# Designing an antibody Fv against a KTSC domain-containing protein

Our target is a KTSC domain-containing protein from a Flavobacteriales bacterium: MRSLFLLSGLLVGLWAHGQDCYDLSGNSSWISLACHYDDGRMLIRMQGNDYVFCGVPSSIFNGLIRADSPGEYYQAYIKGRYSCY

We start from this Fv, with VH and VL each numbered sequentially: VH: EVQLLESGGDLIQPGGSLRLSCAASGVTISDHAMSWVRQAPGKGLEWVSIIYADGITKYADSVKGRFTISRDNSKNTLYLQMHSLRAEDTAVYYCARRDVEEKRDVWGKGTTVTVSS VL: DIVMTQSPSFLSASVGDRVTITCRASQGIFTGLAWYQQKPGKAPKLLIQAISTLASGVPSRFSGSGSGTEFTLTISSLQPEDFATYYCQQYWSIPSTFGQGTKVEIK

Co-folded model of the target and the binder:
Amino acid sequence: MRSLFLLSGLLVGLWAHGQDCYDLSGNSSWISLACHYDDGRMLIRMQGNDYVFCGVPSSIFNGLIRADSPGEYYQAYIKGRYSCY
Amino acid sequence: EVQLLESGGDLIQPGGSLRLSCAASGVTISDHAMSWVRQAPGKGLEWVSIIYADGITKYADSVKGRFTISRDNSKNTLYLQMHSLRAEDTAVYYCARRDVEEKRDVWGKGTTVTVSS
Amino acid sequence: DIVMTQSPSFLSASVGDRVTITCRASQGIFTGLAWYQQKPGKAPKLLIQAISTLASGVPSRFSGSGSGTEFTLTISSLQPEDFATYYCQQYWSIPSTFGQGTKVEIK
């Protein structure tokens, strides 16, 4: 199911974009937020700073938000792989 | 130390084709997003194309359908295949990558493409 | 496409001056904002990523700030090696786009 919070098109009805955001602060002292968008963009809040990534498949994002250790998952599967340009 | 070296730039007539190469050392290019950026003489920077670690590619509208980004992982080399070249494609072409964790990017020295009759 | 507009396009300054360059995005870009320095005949050099994160090896006199659609590069005390052209880049939305550049010249 796409996040119901992505459907606030009533508020900005001429604008459509999907995003899924998850609070990870309960599972990681390092990564507190991750958001993924329909076009493969991803935003990760790491140690209080927001970083953007591009070309991220949904499977990679889903792995991050479901990982026992989001920080270890980031190091193994995301770091260096999805830099935007 | 990561190094990128472009080659394949040339003088070519409109409608022609060229393939640019970007040889990489100190990094495995299949593990990273890699991009092409160009700069026309006396002008600013223009993003051209990117290939992500999973192989997905994106292009600027000005080059869609004419340019193809690819890589040969066995040679650790990024390519830009250019077809139907136009005068406005005249530029220095750079390959580049950004390393978010190390807080730096790496650019090659550039290779010059001149499209002129 | 997200249009990036730099101000000023040209700036004349002396060694020791505080220099401020602004960049305005036509839409919000979150933290997907970088600053580059380029000298004639050379590839661009990354100064700042993610609005305010100083790139490795870049002197601390460079700093970045801003949010939403308005961003600033500051050089706290201009040095002789800082005379160059500066570009902002948004890398949040495809296509990635650059500002038109700000040339910083000696007064």
């Amino acid at each position: 199911m796409r996040s119901l919070f992505l459907l606030s098109g009533l508020l900005v009805g001429l604008w459509a974009h999907g995003q899924d955001c998850y609070d990870l602060s309960g599972n990681s002292s390092w990564i507190s937020l991750a958001c993924h968008y329909d076009d493969g963009r991803m935003l990760i809040r790491m140690q209080g700073n927001d970083y953007v990534f591009c070309g991220v498949p949904s499977s990679i994002f889903n792995g991050l938000i479901r990982a026992d250790s989001p920080g270890e998952y980031y190091q193994a599967y995301i770091k260096g792989r999805y830099s935007c340009y | 130390e990561v190094q990128l070296l472009e080659s394949g730039g040339d003088l070519i007539q409109p409608g022609g084709s060229l393939r640019l190469s970007c040889a990489a050392s100190g990094v495995t290019i299949s593990d990273h997003a890699m991009s092409w950026v160009r700069q026309a003489p006396g002008k600013g920077l223009e993003w051209v194309s990117i290939i992500y670690a999973d192989g997905i590619t994106k292009y600027a509208d000005s080059v869609k359908g004419r340019f193809t980004i690819s890589r040969d992982n066995s040679k650790n080399t990024l390519y830009l295949q250019m077809h139907s070249l136009r005068a406005e494609d005249t530029a220095v072409y750079y390959c580049a990558r950004r390393d978010v964790e190390e807080k730096r990017d790496v650019w090659g020295k550039g290779t010059t493409v001149t499209v002129s009759s | 496409d997200i249009v990036m507009t730099q101000s000023p396009s040209f700036l004349s300054a002396s060694v020791g001056d505080r220099v401020t360059i602004t960049c305005r995005a036509s839409q919000g870009i979150f933290t997907g904002l970088a600053w580059y320095q380029q000298k004639p005949g050379k590839a661009p050099k990354l100064l700042i990523q993610a609005i305010s994160t100083l790139a490795s090896g870049v002197p601390s006199r460079f700093s970045g700030s801003g949010s939403g659609t308005e961003f600033t590069l500051t050089i706290s005390s201009l040095q002789p090696e800082d005379f160059a052209t500066y570009y902002c880049q948004q890398y949040w939305s495809i296509p990635s786009t650059f500002g038109q550049g700000t040339k910083v010249e000696i007064k």

Every structure and binding outcome here is a computed prediction, and none has been measured.

## 1. VH H32N and Y52F

VH H32 rests against target G80 and hydrogen-bonds to its backbone, while VH Y52 lies against target C54 and G55. We substitute asparagine and phenylalanine.

The mutant is predicted to bind more strongly, and it becomes the parent sequence.

N32 only grazes the target, but F52 adds target Y82, and VH A53 gains a backbone hydrogen bond with target R81. Dropping the hydroxyl may let the ring settle better, though we cannot separate the substitutions.

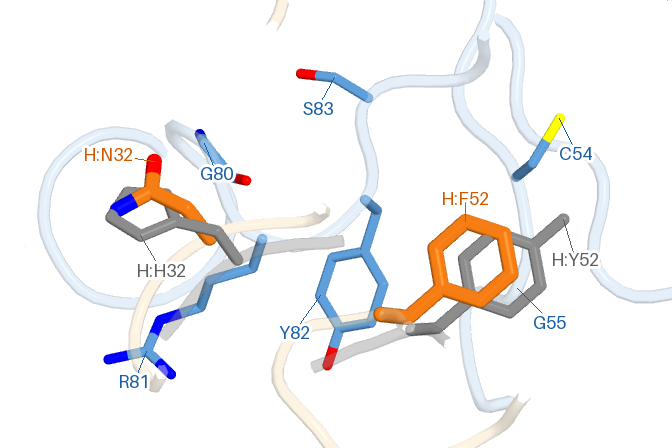
VH Y52F and H32N near target C54, G55 and G80 to S83, with old side chains gray, new ones orange and target residues blue. In every panel, a dashed line is a polar contact in that particular model; some don't hold up in repeat predictions, and the text doesn't count them.

## 2. VH A33P, F52W and E101D, with VL T53V

VH A33 shares a backbone hydrogen bond with target G80, and VH F52 touches target C54, G55 and Y82. VH E101 meets target Y74 and K79, while VL T53 brushes target N49 and Y51.

On this prediction, the substitutions make binding stronger, so we keep them all.

P33 lies along target R81 to S83, W52 hydrogen-bonds to the target backbone at C54 and S83, and V53 settles against N49 and Y51. D101 preserves the glutamate's contacts. Together, these fits apparently outweigh losing the salt bridge from VH D31 to target R81.

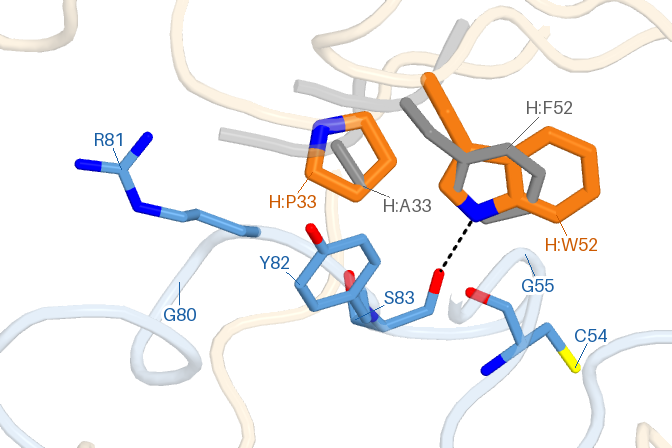
VH F52W and A33P beside target C54, G55 and G80 to S83.

## 3. VH D105N

VH D105 touches and hydrogen-bonds to Y85, the target's last residue. Asparagine keeps the shape and removes the charge.

With D105N, the binder is expected to bind far less avidly, and we retain the parent sequence.

No reliable complex emerges. The carboxylate may be needed to accept the hydrogen bond or to shape CDR-H3.

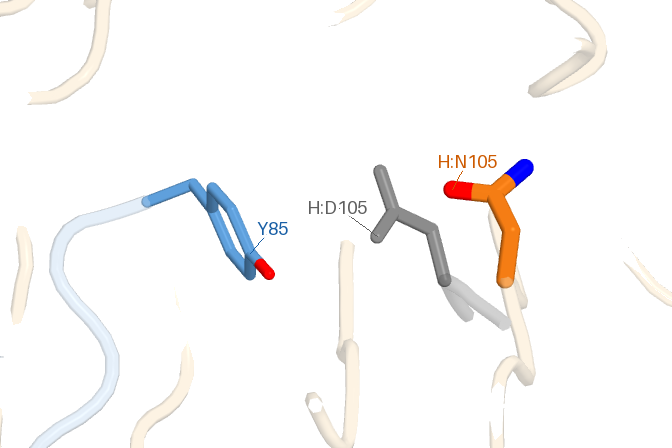
VH D105N beside target Y85.

## 4. VL I94F

VL I94, in CDR-L3, makes no consistent target contact. We try phenylalanine.

The predicted verdict is an improvement, and F94 joins the parent sequence.

The ring reaches target C54. This substitution stands alone, so it earns the credit, probably by covering nonpolar surface that isoleucine leaves open.

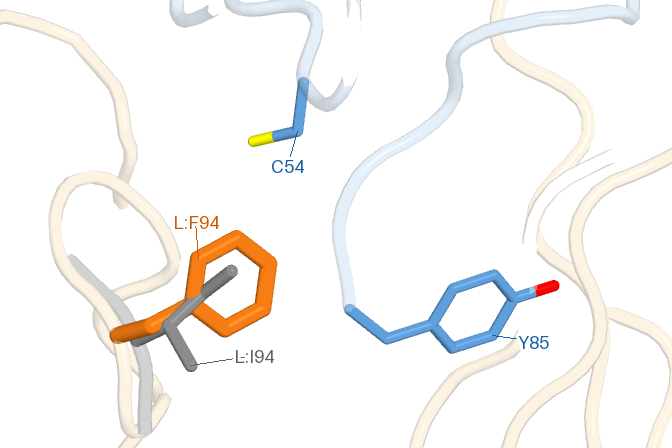
VL I94F with target C54 and Y85.

## 5. VH V100K

VH V100, in CDR-H3, nestles against target Y51 and F53. Here it becomes lysine.

The mutant is predicted to bind much less strongly than the parent sequence, which stays.

K100 leaves those rings and merely skims target K79 and G80, while contacts around target Y85 rearrange. A long, charged side chain seems ill suited to this aromatic patch.

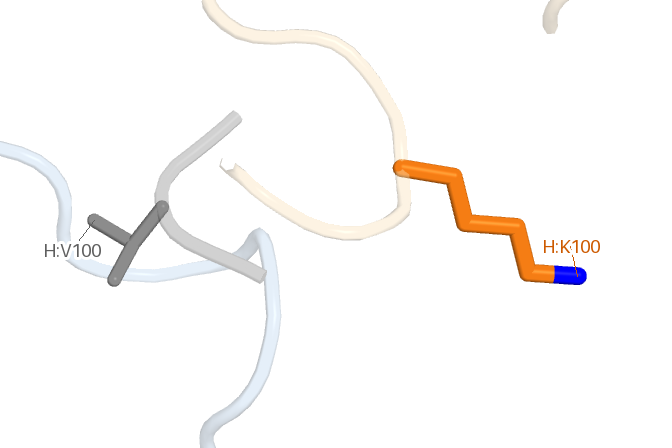
VH V100K, with the old binder laid onto the new pose and no target residue close enough to draw.

## 6. VL T31D, G32P, Q89M and S96R

VL T31 and S96 hydrogen-bond to the target backbone at D50 and Y85, respectively. VL G32 grazes target V52, and VL Q89 grazes target Y85.

On this prediction, binding becomes far weaker, and we discard the set.

There is no trustworthy pose to inspect. Aspartate might repel target D50, or arginine might crowd Y85, but neither is tested alone.

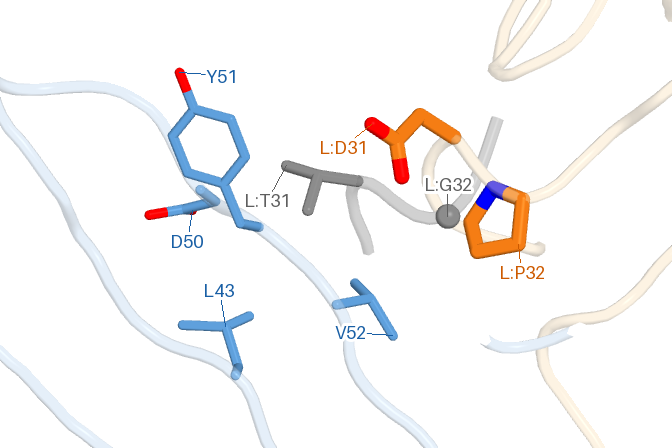
VL T31D and G32P near target L43, D50, Y51 and V52.

## 7. VH R98L

VH R98 lies against target Y85, and its backbone hydrogen-bonds to target S83. We exchange it for leucine.

The binder is expected to bind about as before, so the parent sequence stands.

L98 keeps both interactions while nearby contacts shuffle. The positive charge looks dispensable, presumably because leucine offers the ring a comparable nonpolar surface.

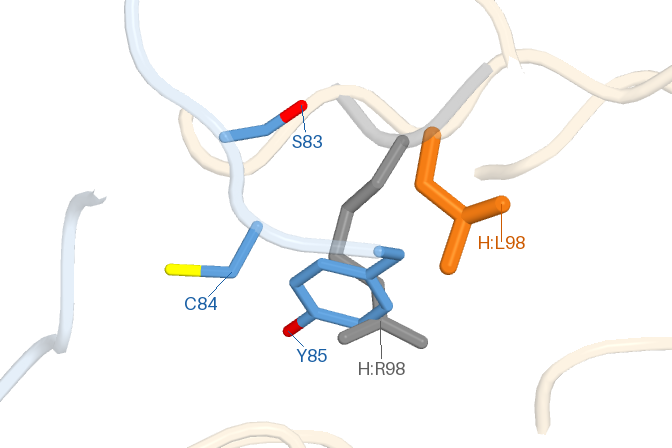
VH R98L beside target S83, C84 and Y85.

## 8. VL T31Y and V53T

VL T31 touches target D50 and hydrogen-bonds to its backbone. VL V53, here returning to threonine, rests against target N49 and Y51.

The computed result is a large regression, and neither substitution is kept.

Y31 reaches target L43 and hydrogen-bonds to target R45, and T53 takes over the bond to D50. However, VL positions 50 and 53 lose their hold on target Y51. That loss may matter more than the new hydrogen bonds.

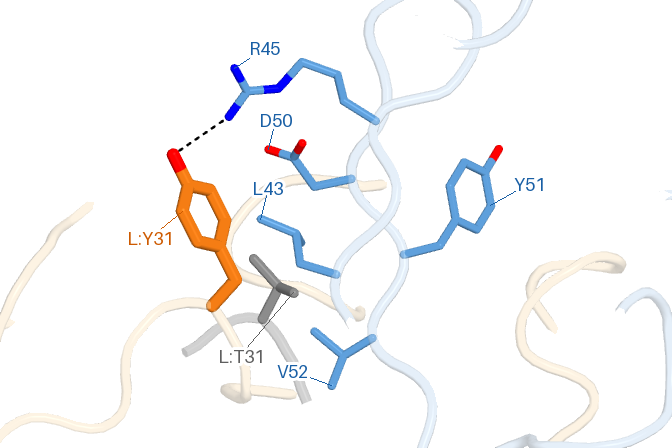
VL T31Y with target L43, R45 and D50 to V52.

## 9. VH S35L, with VL F30P and A50P

VH S35 touches target Y85, VL F30 barely reaches target Y37, and VL A50 sits against target Y51.

This mutant is predicted to bind about as strongly as the parent sequence, which we keep.

L35 and P50 hold the same partners, while P30 has no steady contact. The ring at VL 30 seems to contribute little, although opposing effects could cancel.

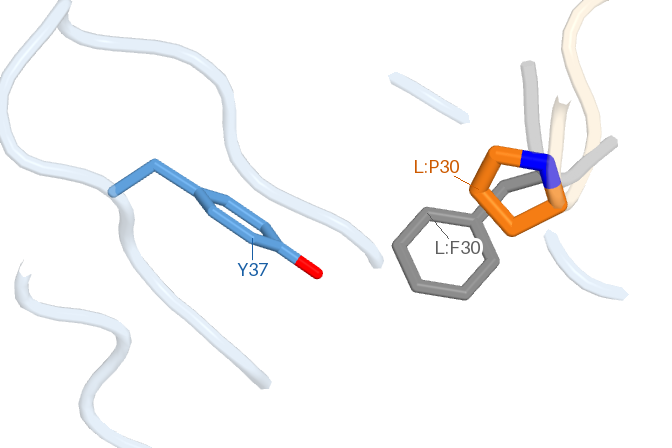
VL F30P near target Y37.

## 10. VH D31S and V100Q, with VL A50F and W92E

VH D31 now only brushes target G80 and R81. VH V100 contacts target Y51 and F53, VL A50 contacts target Y51, and VL W92 spans target Y37, R41 and V52.

On this prediction, the substitutions weaken binding greatly, so none goes forward.

S31 stays peripheral and F50 adds target V52. Q100 gives up Y51, while E92 leaves Y37 and meets target W15. Making these nonpolar anchors polar is a plausible cause, though we cannot apportion it.

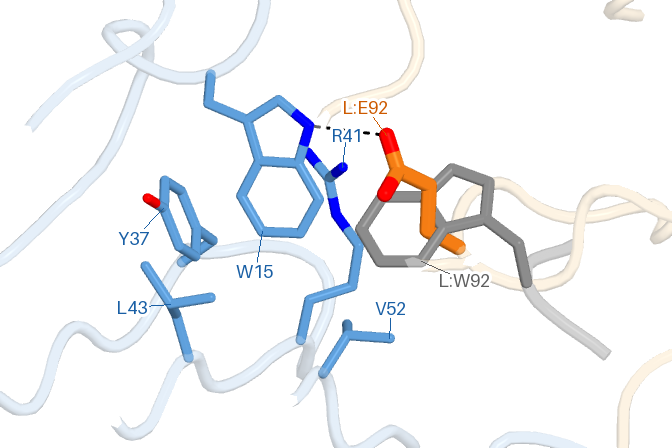
VL W92E among target W15, Y37, R41, L43 and V52.

## 11. VH P33L and VL F30L

VH P33 lines target R81, Y82 and S83, and VL F30 grazes target Y37. Both become leucine.

The binder is expected to bind far less avidly, and the parent sequence is unchanged.

L33 shifts to target S83 and Y85, abandoning R81 and Y82, while L30 remains marginal. Losing proline's compact fit is the likelier explanation, since mutant 9 tolerates removing F30.

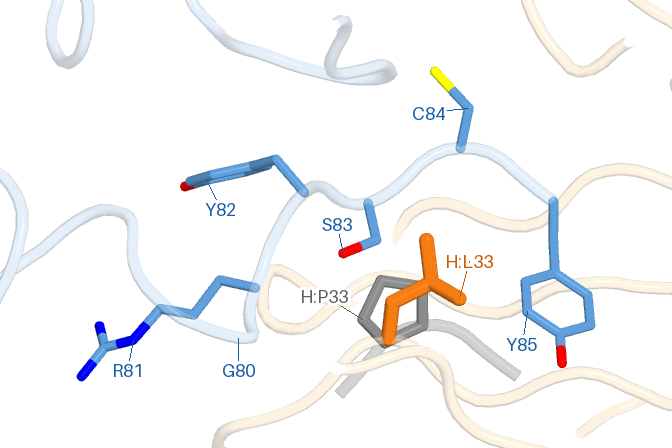
VH P33L along target G80 to Y85.

## 12. VH R98K and V100L, with VL F30D and W92S

VH R98 meets target S83 and Y85, and VH V100 meets target Y51 and F53. VL F30 skims target Y37, while VL W92 covers target Y37, R41 and V52.

The predicted outcome is a steep regression, so we set the mutant aside.

No dependable complex is modelled. As in mutant 10, V100 and W92 change together, making them suspects without isolating either.

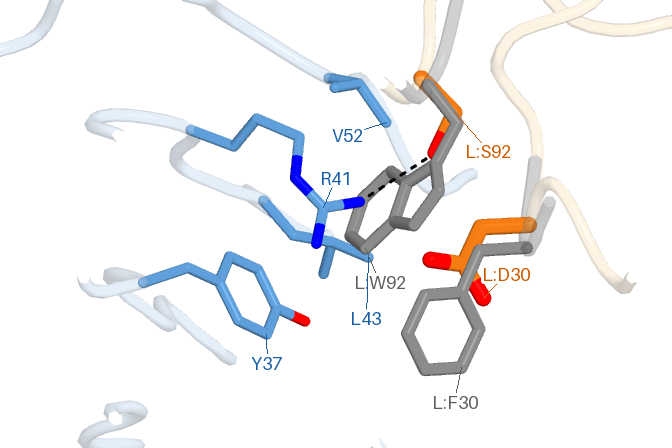
VL W92S and F30D near target Y37, R41, L43 and V52.

## 13. VH N32R and S35G

VH N32 lightly touches target G80, and VH S35 sits against target Y85.

The mutant is predicted to bind less strongly, and we stay with the parent sequence.

R32 finds no new partner. G35 scarcely reaches Y85, and VH W47 and A96 stop pressing against it, although backbone hydrogen bonds appear. Glycine may leave the site too open, but similar shuffles occur without penalty in mutant 7.

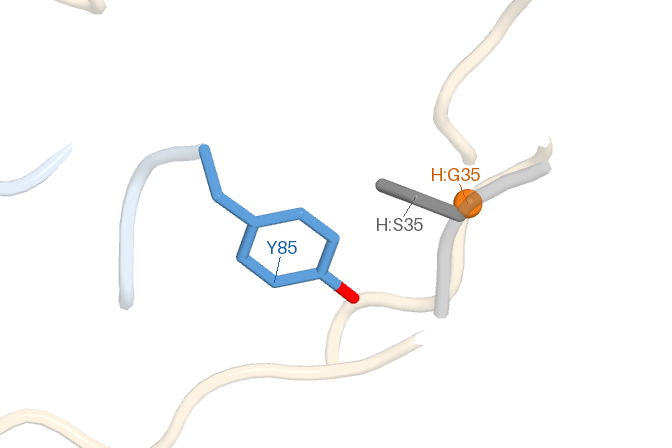
VH S35G beside target Y85.

## 14. VH I50F and VL S96T

VH I50 grazes target S83 and Y85, and VL S96 hydrogen-bonds to the Y85 backbone. Both substitutions add bulk.

On this prediction, binding is much weaker, and both are dropped.

F50 and T96 each press against Y85, the hydrogen bond survives, and VH W47 loses its contact. Crowding is possible, but the contacts alone do not explain so large a loss.

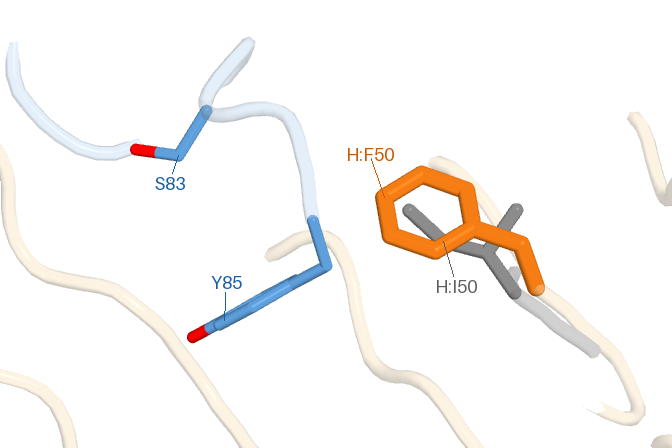
VH I50F near target S83 and Y85.

## 15. VH R98L, with VL F30V and S93D

VH R98 contacts target S83 and Y85. VL F30 and S93 just brush target Y37 and R41, respectively.

The binder is expected to bind more avidly, and this mutant becomes the parent sequence.

L98 stays against Y85, and VH N32 and W47 gain hydrogen bonds to the target backbone. V30 and D93 remain peripheral. Since R98L alone is neutral, the VL substitutions probably contribute. D93 might attract R41, but no salt bridge is modelled.

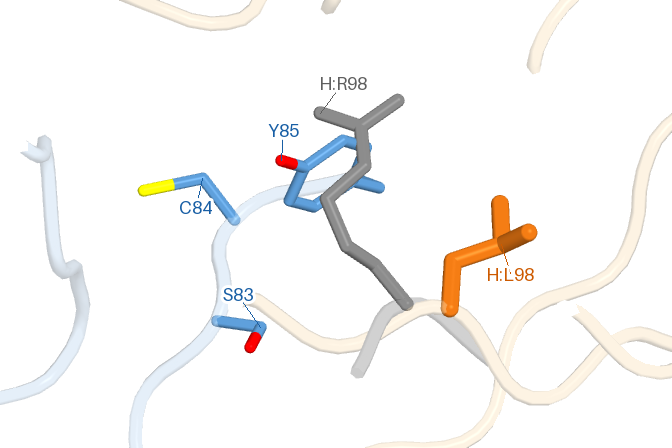
VH R98L with target S83, C84 and Y85.

## 16. VH I56T and VL S52K

VH I56 has no consistent target contact, and VL S52 skims target N49.

The computed verdict is essentially no change, so the parent sequence remains.

T56 still finds no partner, and K52 only brushes target G48 and N49. Both probably lie too far out to matter much.

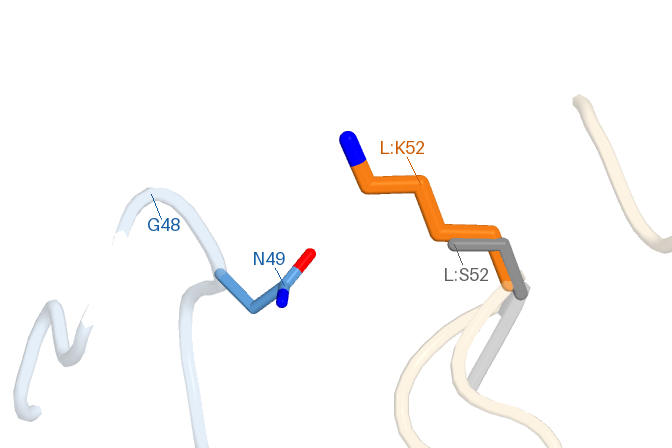
VL S52K near target G48 and N49.

## 17. VH S35G, I50P and D101I, with VL F94M

VH S35 now hydrogen-bonds to the target Y85 backbone, and VH I50 touches target C84. VH D101 hydrogen-bonds to target Y74 and G80 beside K79, while VL F94 covers target C54 and C84.

The mutant is predicted to bind far less strongly, and we keep none of it.

G35 and P50 both meet Y85, but M94 has no steady contact. I101 turns toward target Y51 and F53, and VH V100 loses Y51. Forfeiting both the aspartate's polar contacts and the ring's cover could explain the decline.

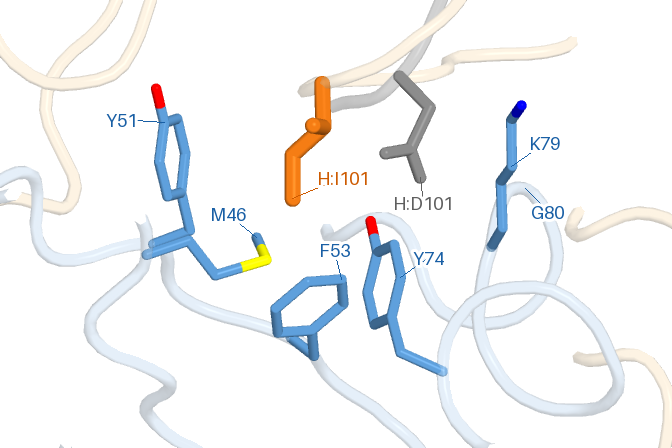
VH D101I with target Y51, F53, Y74, K79 and G80.

## 18. VH P33G and L98E, with VL T31P and D93Y

VH P33 lies along target R81 to S83, and VH L98 against target Y85. VL T31 hydrogen-bonds to the target D50 backbone, and VL D93 grazes target R41.

On this prediction, binding is weaker, and the parent sequence stands.

G33 makes only a backbone hydrogen bond with target G80, and E98 places a charge against Y85. P31 and Y93 gain surface contact, but P31 cannot donate threonine's hydrogen bond. Several of these changes could share the cost.

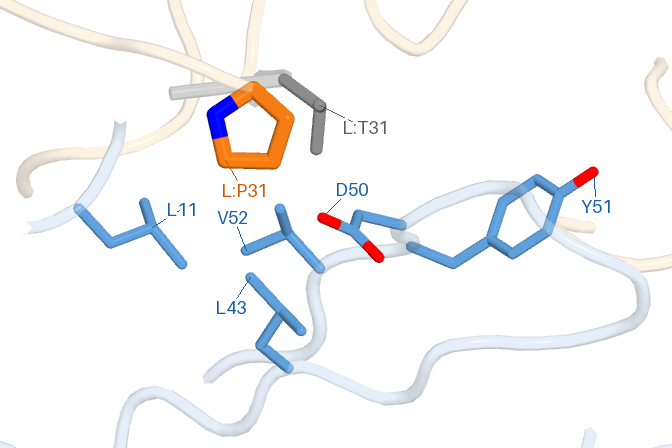
VL T31P near target L43 and D50 to V52.

## What this target wants

The best design is mutant 15: VH: EVQLLESGGDLIQPGGSLRLSCAASGVTISDNPMSWVRQAPGKGLEWVSIIWADGITKYADSVKGRFTISRDNSKNTLYLQMHSLRAEDTAVYYCARLDVDEKRDVWGKGTTVTVSS VL: DIVMTQSPSFLSASVGDRVTITCRASQGIVTGLAWYQQKPGKAPKLLIQAISVLASGVPSRFSGSGSGTEFTLTISSLQPEDFATYYCQQYWDFPSTFGQGTKVEIK

It carries VH H32N, A33P, Y52W, R98L and E101D, plus VL F30V, T53V, S93D and I94F. Its interface is confidently modelled, and its predicted binding is far stronger than at the start.

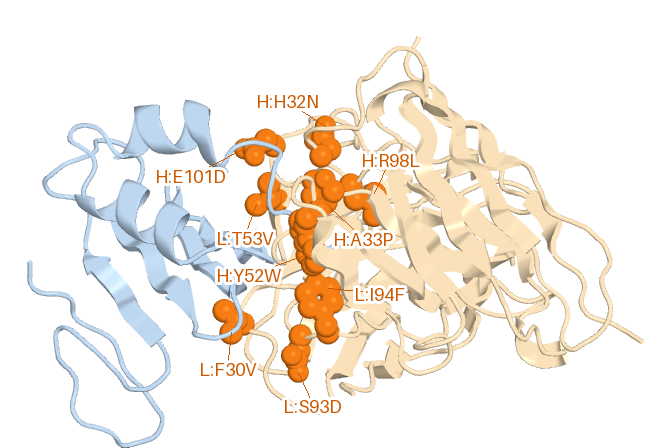
The whole final complex, with the target pale blue, the binder pale orange and side chains that differ from the start as orange spheres.

The predictions favor a close fit around the target's tail, R81 to Y85, using proline at VH 33, leucine or arginine at VH 98, and tyrosine at VL 91. They favor aspartate at VH 105, even though it makes no clear contact in the final model.

Along the target's N49 to C54 stretch, they favor compact nonpolar side chains at VH 100 and VL 53, and aromatic rings at VH 52, VL 92 and VL 94. Polar contacts come from threonine at VL 31, facing target D50, and an acid at VH 101, facing target Y74 and K79. VH 56, VL 30 and VL 52 appear more forgiving.

The clearest predicted changes to avoid are lysine at VH 100 and asparagine at VH 105. Combinations that remove VL W92 or VH P33, or enlarge VH 50 and VL 96 together, also fare poorly in these models, even when new contacts appear.